# Antibody Fv variants against chaperone NapD

Target, NapD from Pseudomonadota: MNIAGVLIHSLPGSTETVKHSLTTLPGVEVHAVSADGRMVVTVEGESADALADAFRGFNNMSGVLSAAMVYHHFDSDSGQET

Starting Fv: VH: QVQLVQSGAEVKKPGSSVKVSCKASGGSINNLAISWVRQAPGQGLEWMGWIIPIYGMINYAQKFQGRVIITADESSNTAYMELNSLKSEDTAVYYCAKIKGRLFIGGIISGLSALDIWGQGTMVTVSS VL: DIVLTQTPLSLPVSLGDQASISCRSSQSLLTSNGKTNLHWYLQKPGQSPKLLIYKVSNRASGVPDRFSGSGSGTDFTLKISRVEAEDLGVYFCSQYDPSKPMTFGAGTKLELK

Predicted starting complex, target first:
Amino acid sequence: MNIAGVLIHSLPGSTETVKHSLTTLPGVEVHAVSADGRMVVTVEGESADALADAFRGFNNMSGVLSAAMVYHHFDSDSGQET
Amino acid sequence: QVQLVQSGAEVKKPGSSVKVSCKASGGSINNLAISWVRQAPGQGLEWMGWIIPIYGMINYAQKFQGRVIITADESSNTAYMELNSLKSEDTAVYYCAKIKGRLFIGGIISGLSALDIWGQGTMVTVSS
Amino acid sequence: DIVLTQTPLSLPVSLGDQASISCRSSQSLLTSNGKTNLHWYLQKPGQSPKLLIYKVSNRASGVPDRFSGSGSGTDFTLKISRVEAEDLGVYFCSQYDPSKPMTFGAGTKLELK
């Protein structure tokens, strides 16, 4: 399972448009949206590269001011063996 | 298991303010999403707002915008709801509740949904 | 705001009866990801509400299997196959959308005839 948690900040007038655009993307789910346009989002994908591509897409999305990866987990090999 | 314990009942005069506390145990308040809901006597449930402290995210119901302040303090492991300019219509039991889901750095994030753990409630009576 | 309409508002029963409570939403609750955040709570007299069913049909921990939830879109149902005395109280449906206010139905009081 490959998953990333992303905190997205949208322009105040773009929040619903950005939320809609995000929910059309494969493996993307919006979990919370604040009145000031911040969103907690997860993206699940087949690989680390797929998640990195999705994350870059968030930063290029119209109406998005910023996107920050606040969490990631890759399959059973994710992280260091400890 | 997370538990939420609220401050005691209060009697207030119109025009004053109340600040209800909601202390978490069994987990850090910073890793929870907390909703505030009230219930007037004999009435249904009315959502007031939520806070996700780890991200500094807050949302208020439009009805309470400008009168309610929702905060959290990690050092005391406590969330707060302050309601200002009290009226007799604000007489209610006030609940804090954990929104089902997990939001934490370095862990798995699951979707926010229902209110799965509720505080015991705080009766606030507003009378002249 | 999404309005939830519960029927009936009062449901008199005898112990052992099957009970059915309806919740109708003013808008479809189906998200583009195929999820539906429609939930059910039971509030017993003098107690806080307790989660019974989340996301339409999932029983919360410790909830007996005589409780079941179903529905889609705008129409949702909570069923109790055999009412027991501990089931008496007020049932609320609720919905959550990350960008909209959380809202609740007005409640259905399950009570003895």

The starting site centered on NapD strand residues V28–S34 and R38–V40, flanked by K19, T23 and Y71. Binder residues are marked HC (heavy chain) or LC (light chain) and numbered sequentially along each chain; unmarked residues are NapD's. All structures here were modeled, and every binding effect is a prediction, not a measurement. Each variant was compared with the parent sequence, the best design up to then.

1. HC Y55F, HC G106R and LC P98G changed residues that touched R38 and V40, grazed Y71, and lay along V30–V33, respectively. With these changes, predicted affinity slipped. No reliable pose emerged, leaving the cause unclear.

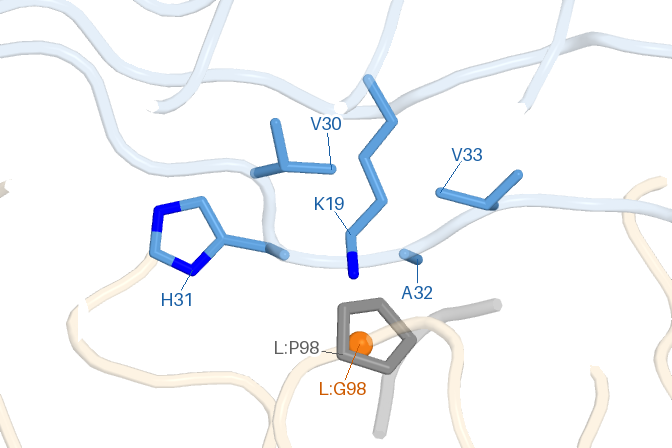
LC P98G near K19 and V30–V33, with the old side chain gray, the new one orange and target residues blue. Only one of the repeated predictions is pictured each time, with dashes for its possible hydrogen bonds; the text follows the consensus of the predictions, so the two can differ.

2. HC I58V, HC G101S and HC I105G replaced a residue grazing S34 and A35, one without steady contact, and one grazing Y71. The variant was a stronger predicted binder and became the parent sequence. HC V58 formed a backbone hydrogen bond with A35, and HC S101 bonded to T82. Trimming HC I105 may have made room near NapD's tail, but no change was isolated.

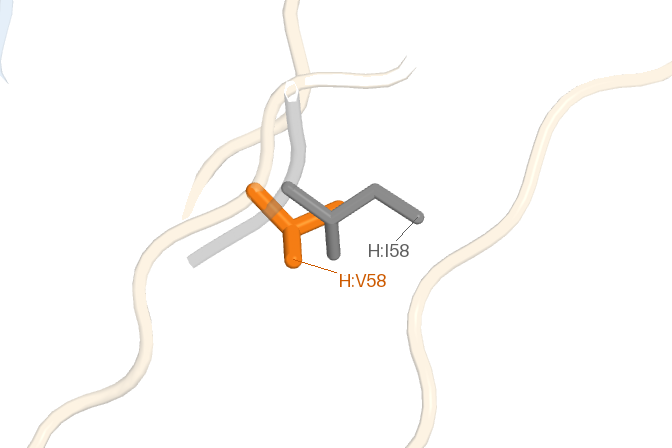
HC I58V, with no target residue close enough to draw.

3. HC L103H, HC G111H and LC P98D altered contacts with Q80 and T82, H31, and V30–V33, respectively. Predicted binding weakened. LC D98 formed a salt bridge with K19 and HC H111 bonded to E29, but LC Y96 lost H31 and LC S99 lost E16. The new polar contacts apparently did not repay those losses.

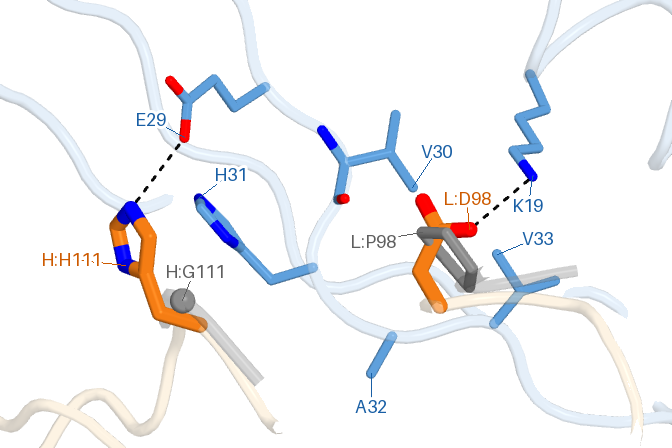
LC P98D and HC G111H near K19 and E29–V33.

4. HC S101Q lengthened a residue hydrogen-bonded to T82. Modeled binding appeared unaffected. Glutamine kept backbone and side-chain bonds to T82, suggesting that serine's small size was not essential.

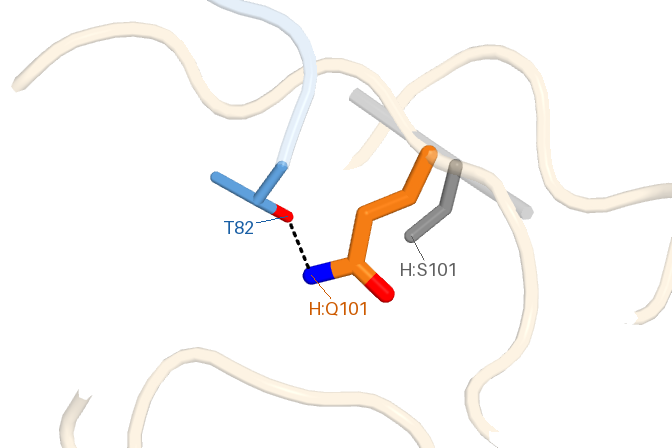
HC S101Q near T82.

5. HC G56Y, HC S101Q and HC L112I changed residues bonded to R38, bonded to T82, and grazing H31 and A32. Predicted affinity was preserved. HC Y56 kept the R38 bond, which used its backbone. HC Q101 lost T82, perhaps offset by HC I112 settling against H31 and HC R102 pairing with E44.

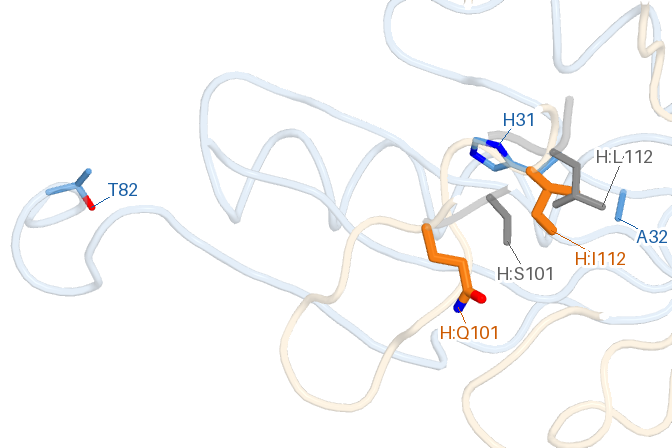
HC S101Q and HC L112I near H31, A32 and T82.

6. HC F104R, HC I108D and LC N33L replaced residues lying against I3, Y71 and D77–G79; G5, V70 and Y71; and E29. The variant was a weaker predicted binder. HC R104 found no steady partner, HC D108 kept only Y71, and LC L33 covered G27–E29. Charges probably suited the largely nonpolar patch around Y71 poorly.

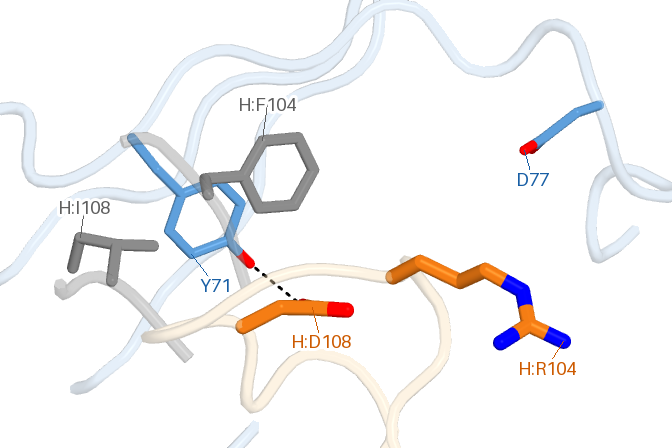
HC F104R and HC I108D near Y71 and D77, with the old binder laid onto the new pose.

7. HC L32K, LC K35L and LC Y96K changed a residue grazing T82, the salt-bridge partner of E29, and a hydrogen-bond donor to H31's backbone. Computed binding fell. HC K32 rested against T82, but both LC polar interactions disappeared, the likely cost.

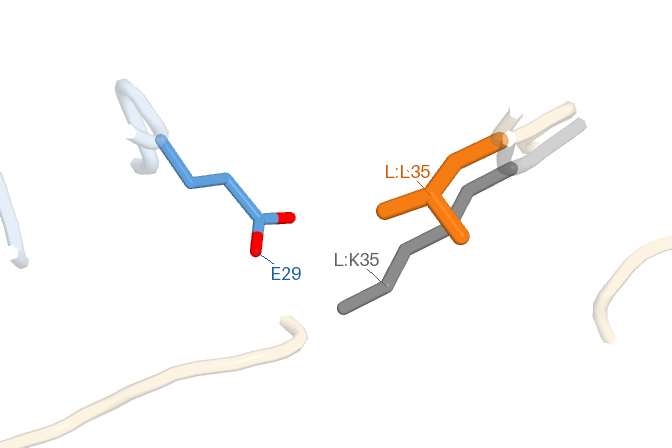
LC K35L near E29.

8. LC Y96F removed only the hydroxyl that bonded to H31's backbone. Modeled binding appeared greatly diminished. No dependable pose remained, suggesting that this bond helped anchor the Fv on the strand.

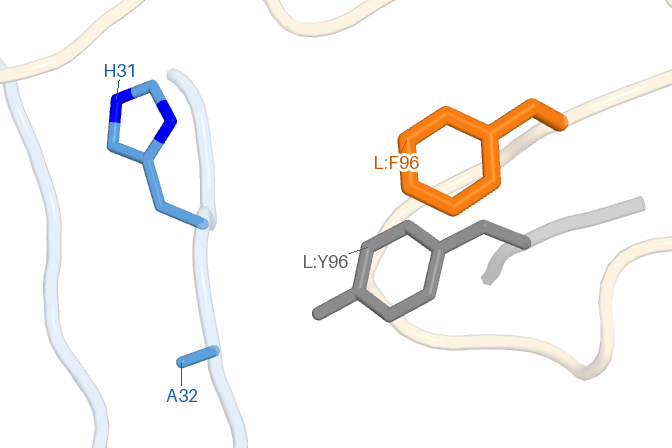
LC Y96F near H31 and A32.

9. HC S101N, HC G111T and LC N33Q altered contacts with T82, H31 and E29, respectively. Predicted affinity held steady. Both HC positions lost their hydrogen bonds, while the longer LC Q33 reached the backbone of L25 and V28, possibly compensating.

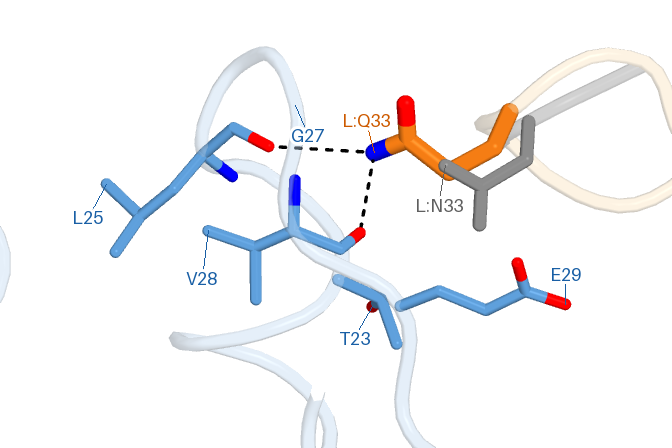
LC N33Q near T23, L25 and G27–E29.

10. HC Y55G, HC F104N and LC K35L removed a ring against L7 and V40, a ring against I3, Y71 and D77–G79, and the charge paired with E29. The variant was predicted to bind more weakly. The pose shifted, HC G55 kept only its R38 backbone bond, and HC N104 lost steady contact. Lost aromatic packing and the missing salt bridge could both have contributed.

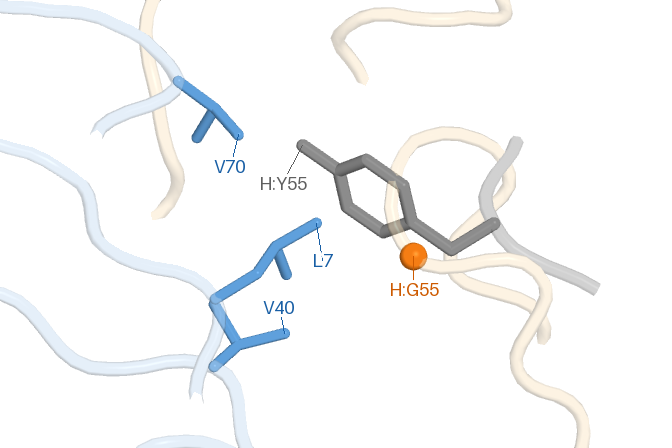
HC Y55G near L7, V40 and V70.

11. HC G56Q, HC L112V and LC Y96F changed residues bonded to R38, grazing H31 and A32, and bonded to H31. Predicted binding weakened. HC Q56 kept its bond and HC V112 met A32, but LC F96 only brushed H31. Given variant 8, the missing hydroxyl was the likeliest cause.

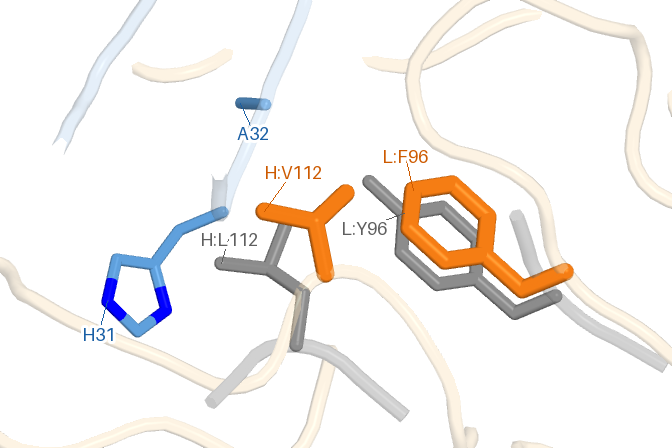
HC L112V and LC Y96F near H31 and A32.

12. HC S110A removed a hydroxyl from a residue resting against H31. Modeled binding appeared enhanced, and this became the parent sequence. Alanine kept the contact, and HC I108 gained V40. The serine had no hydrogen bond to NapD, so a methyl group was probably easier to bury.

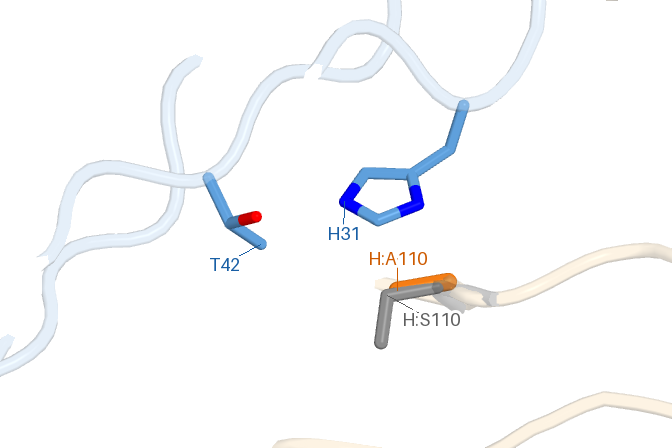
HC S110A near H31 and T42.

13. HC G105T, LC N33K and LC P98A changed residues grazing Y71, grazing V28 and E29, and lying along V30–V33. Predicted affinity climbed, and all three were carried forward. HC T105 leaned against Y71 and bonded to D77. LC K33 reached the backbone of T23, L25 and V28, whose carbonyls would suit an amine, while LC A98 kept the V33 backbone bond. The added bonds plausibly helped, though no change was tested alone.

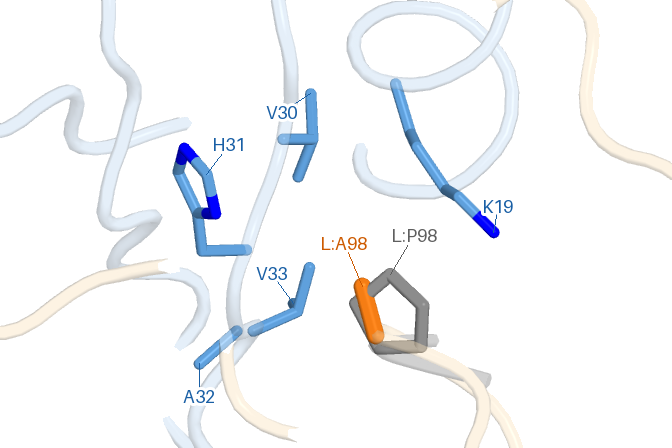
LC P98A near K19 and V30–V33.

14. HC Y55R, HC S101F and HC L103T replaced residues touching R38 and V40, T82, and Q80. The variant was a weaker predicted binder than the parent sequence. Their backbone bonds survived, but HC R55 traded V40 for L7, HC I108 also left V40, and LC Y96 lost H31. These losses may have outweighed added contacts with Q80 and T82.

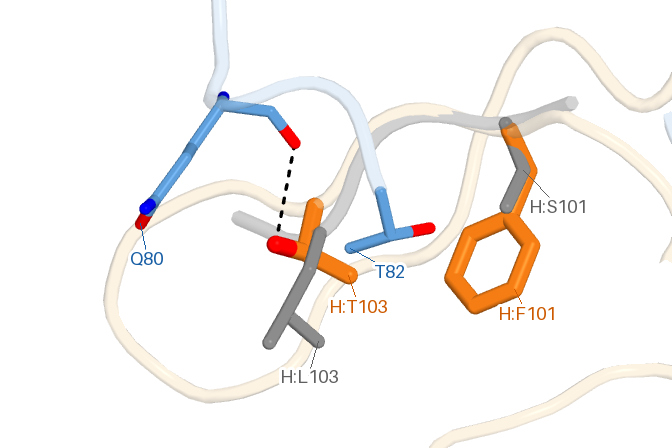
HC S101F and HC L103T near Q80 and T82.

15. HC N59D changed an amide that bonded to V33's backbone and rested against S34. Computed binding dropped. Aspartate merely skimmed V33–A35, probably because it could not donate a hydrogen bond to a backbone carbonyl.

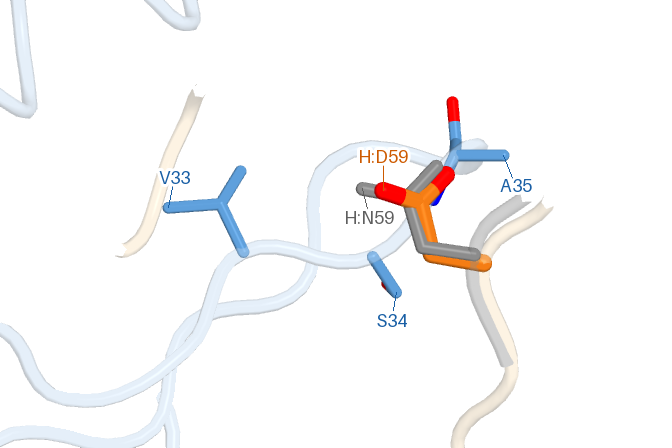
HC N59D near V33, S34 and A35.

16. HC G56R, HC G111D and LC Y96R changed residues hydrogen-bonded to R38, H31 and again H31. Modeled binding appeared unaffected. The bonds all persisted, with arginine apparently standing in for tyrosine as a donor. HC D111 sat near the like-charged E29 without an evident net penalty.

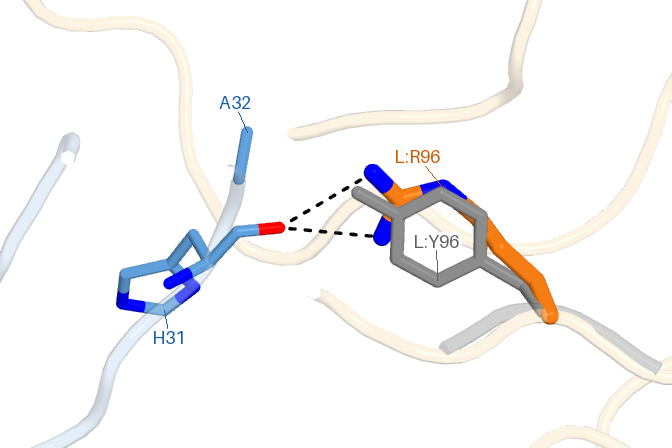
LC Y96R near H31 and A32.

17. HC Y55F, HC T105K and LC A98V replaced residues touching R38 and V40, Y71 and D77, and V30, H31 and V33. Predicted affinity slipped. HC F55 exchanged V40 for L7, HC K105 lost D77, and LC V98 lost the V33 backbone bond, while LC D97 parted from K19. The lost polar contacts were a plausible cause.

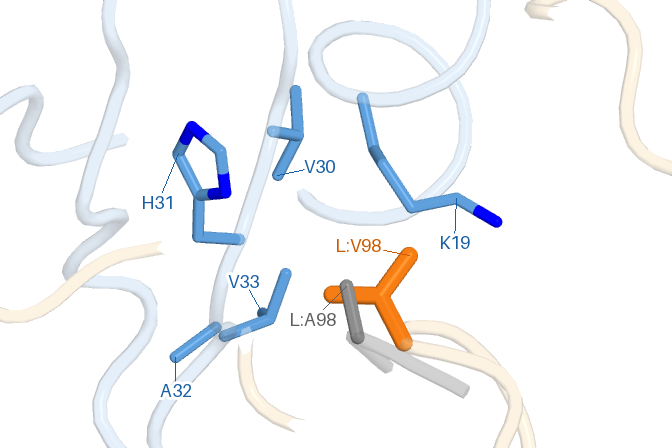
LC A98V near K19 and V30–V33.

18. HC L32W, HC M57L and LC D97T changed a residue grazing T82, one lying across S34, R38 and V40, and the salt-bridge partner of K19. The variant was a far weaker predicted binder. HC W32 added little, HC L57 missed V40, and LC T97 lost steady contact. Neighboring backbone bonds from HC Y55 and HC V58 also broke, suggesting that both chains' footholds had loosened.

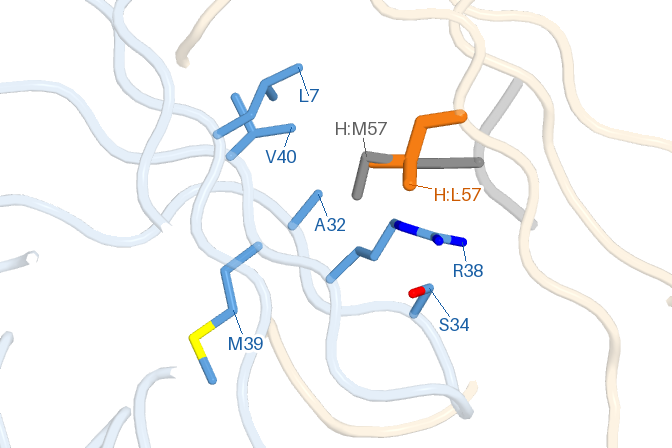
HC M57L near L7, A32, S34 and R38–V40.

The best design overall was variant 13, carrying HC I58V, HC G101S, HC I105T (by way of glycine), HC S110A, LC N33K and LC P98A. Its predicted binding was far better than the starting design's, with moderate confidence in the modeled interface.

Final Fv: VH: QVQLVQSGAEVKKPGSSVKVSCKASGGSINNLAISWVRQAPGQGLEWMGWIIPIYGMVNYAQKFQGRVIITADESSNTAYMELNSLKSEDTAVYYCAKIKSRLFTGGIIAGLSALDIWGQGTMVTVSS VL: DIVLTQTPLSLPVSLGDQASISCRSSQSLLTSKGKTNLHWYLQKPGQSPKLLIYKVSNRASGVPDRFSGSGSGTDFTLKISRVEAEDLGVYFCSQYDASKPMTFGAGTKLELK

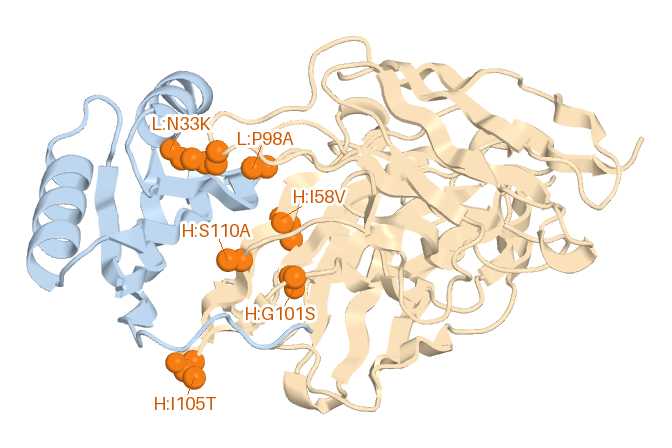
The final complex, with NapD pale blue, the binder pale orange and side chains differing from the start as orange spheres.

The predictions favored a binder that satisfied NapD's exposed backbone. Single changes supported a donor to H31 at LC 96 (tyrosine, or possibly arginine), asparagine at HC 59 for V33, and alanine at HC 110 against H31. Evidence from combined changes favored LC K33 by T23–V28, LC K35 opposite E29, LC D97 opposite K19, HC T105 by D77, and an LC 98 residue that kept the V33 backbone bond, as alanine did. HC Y55 and HC M57 suited the surface around V40, and HC F104 and HC I108 the patch around Y71. HC 56, 101 and 111 tolerated several side chains. The models argued against removing the donors at LC 96 and HC 59, and less directly against neutralizing either LC salt bridge or putting charge in place of the nonpolar contacts with Y71.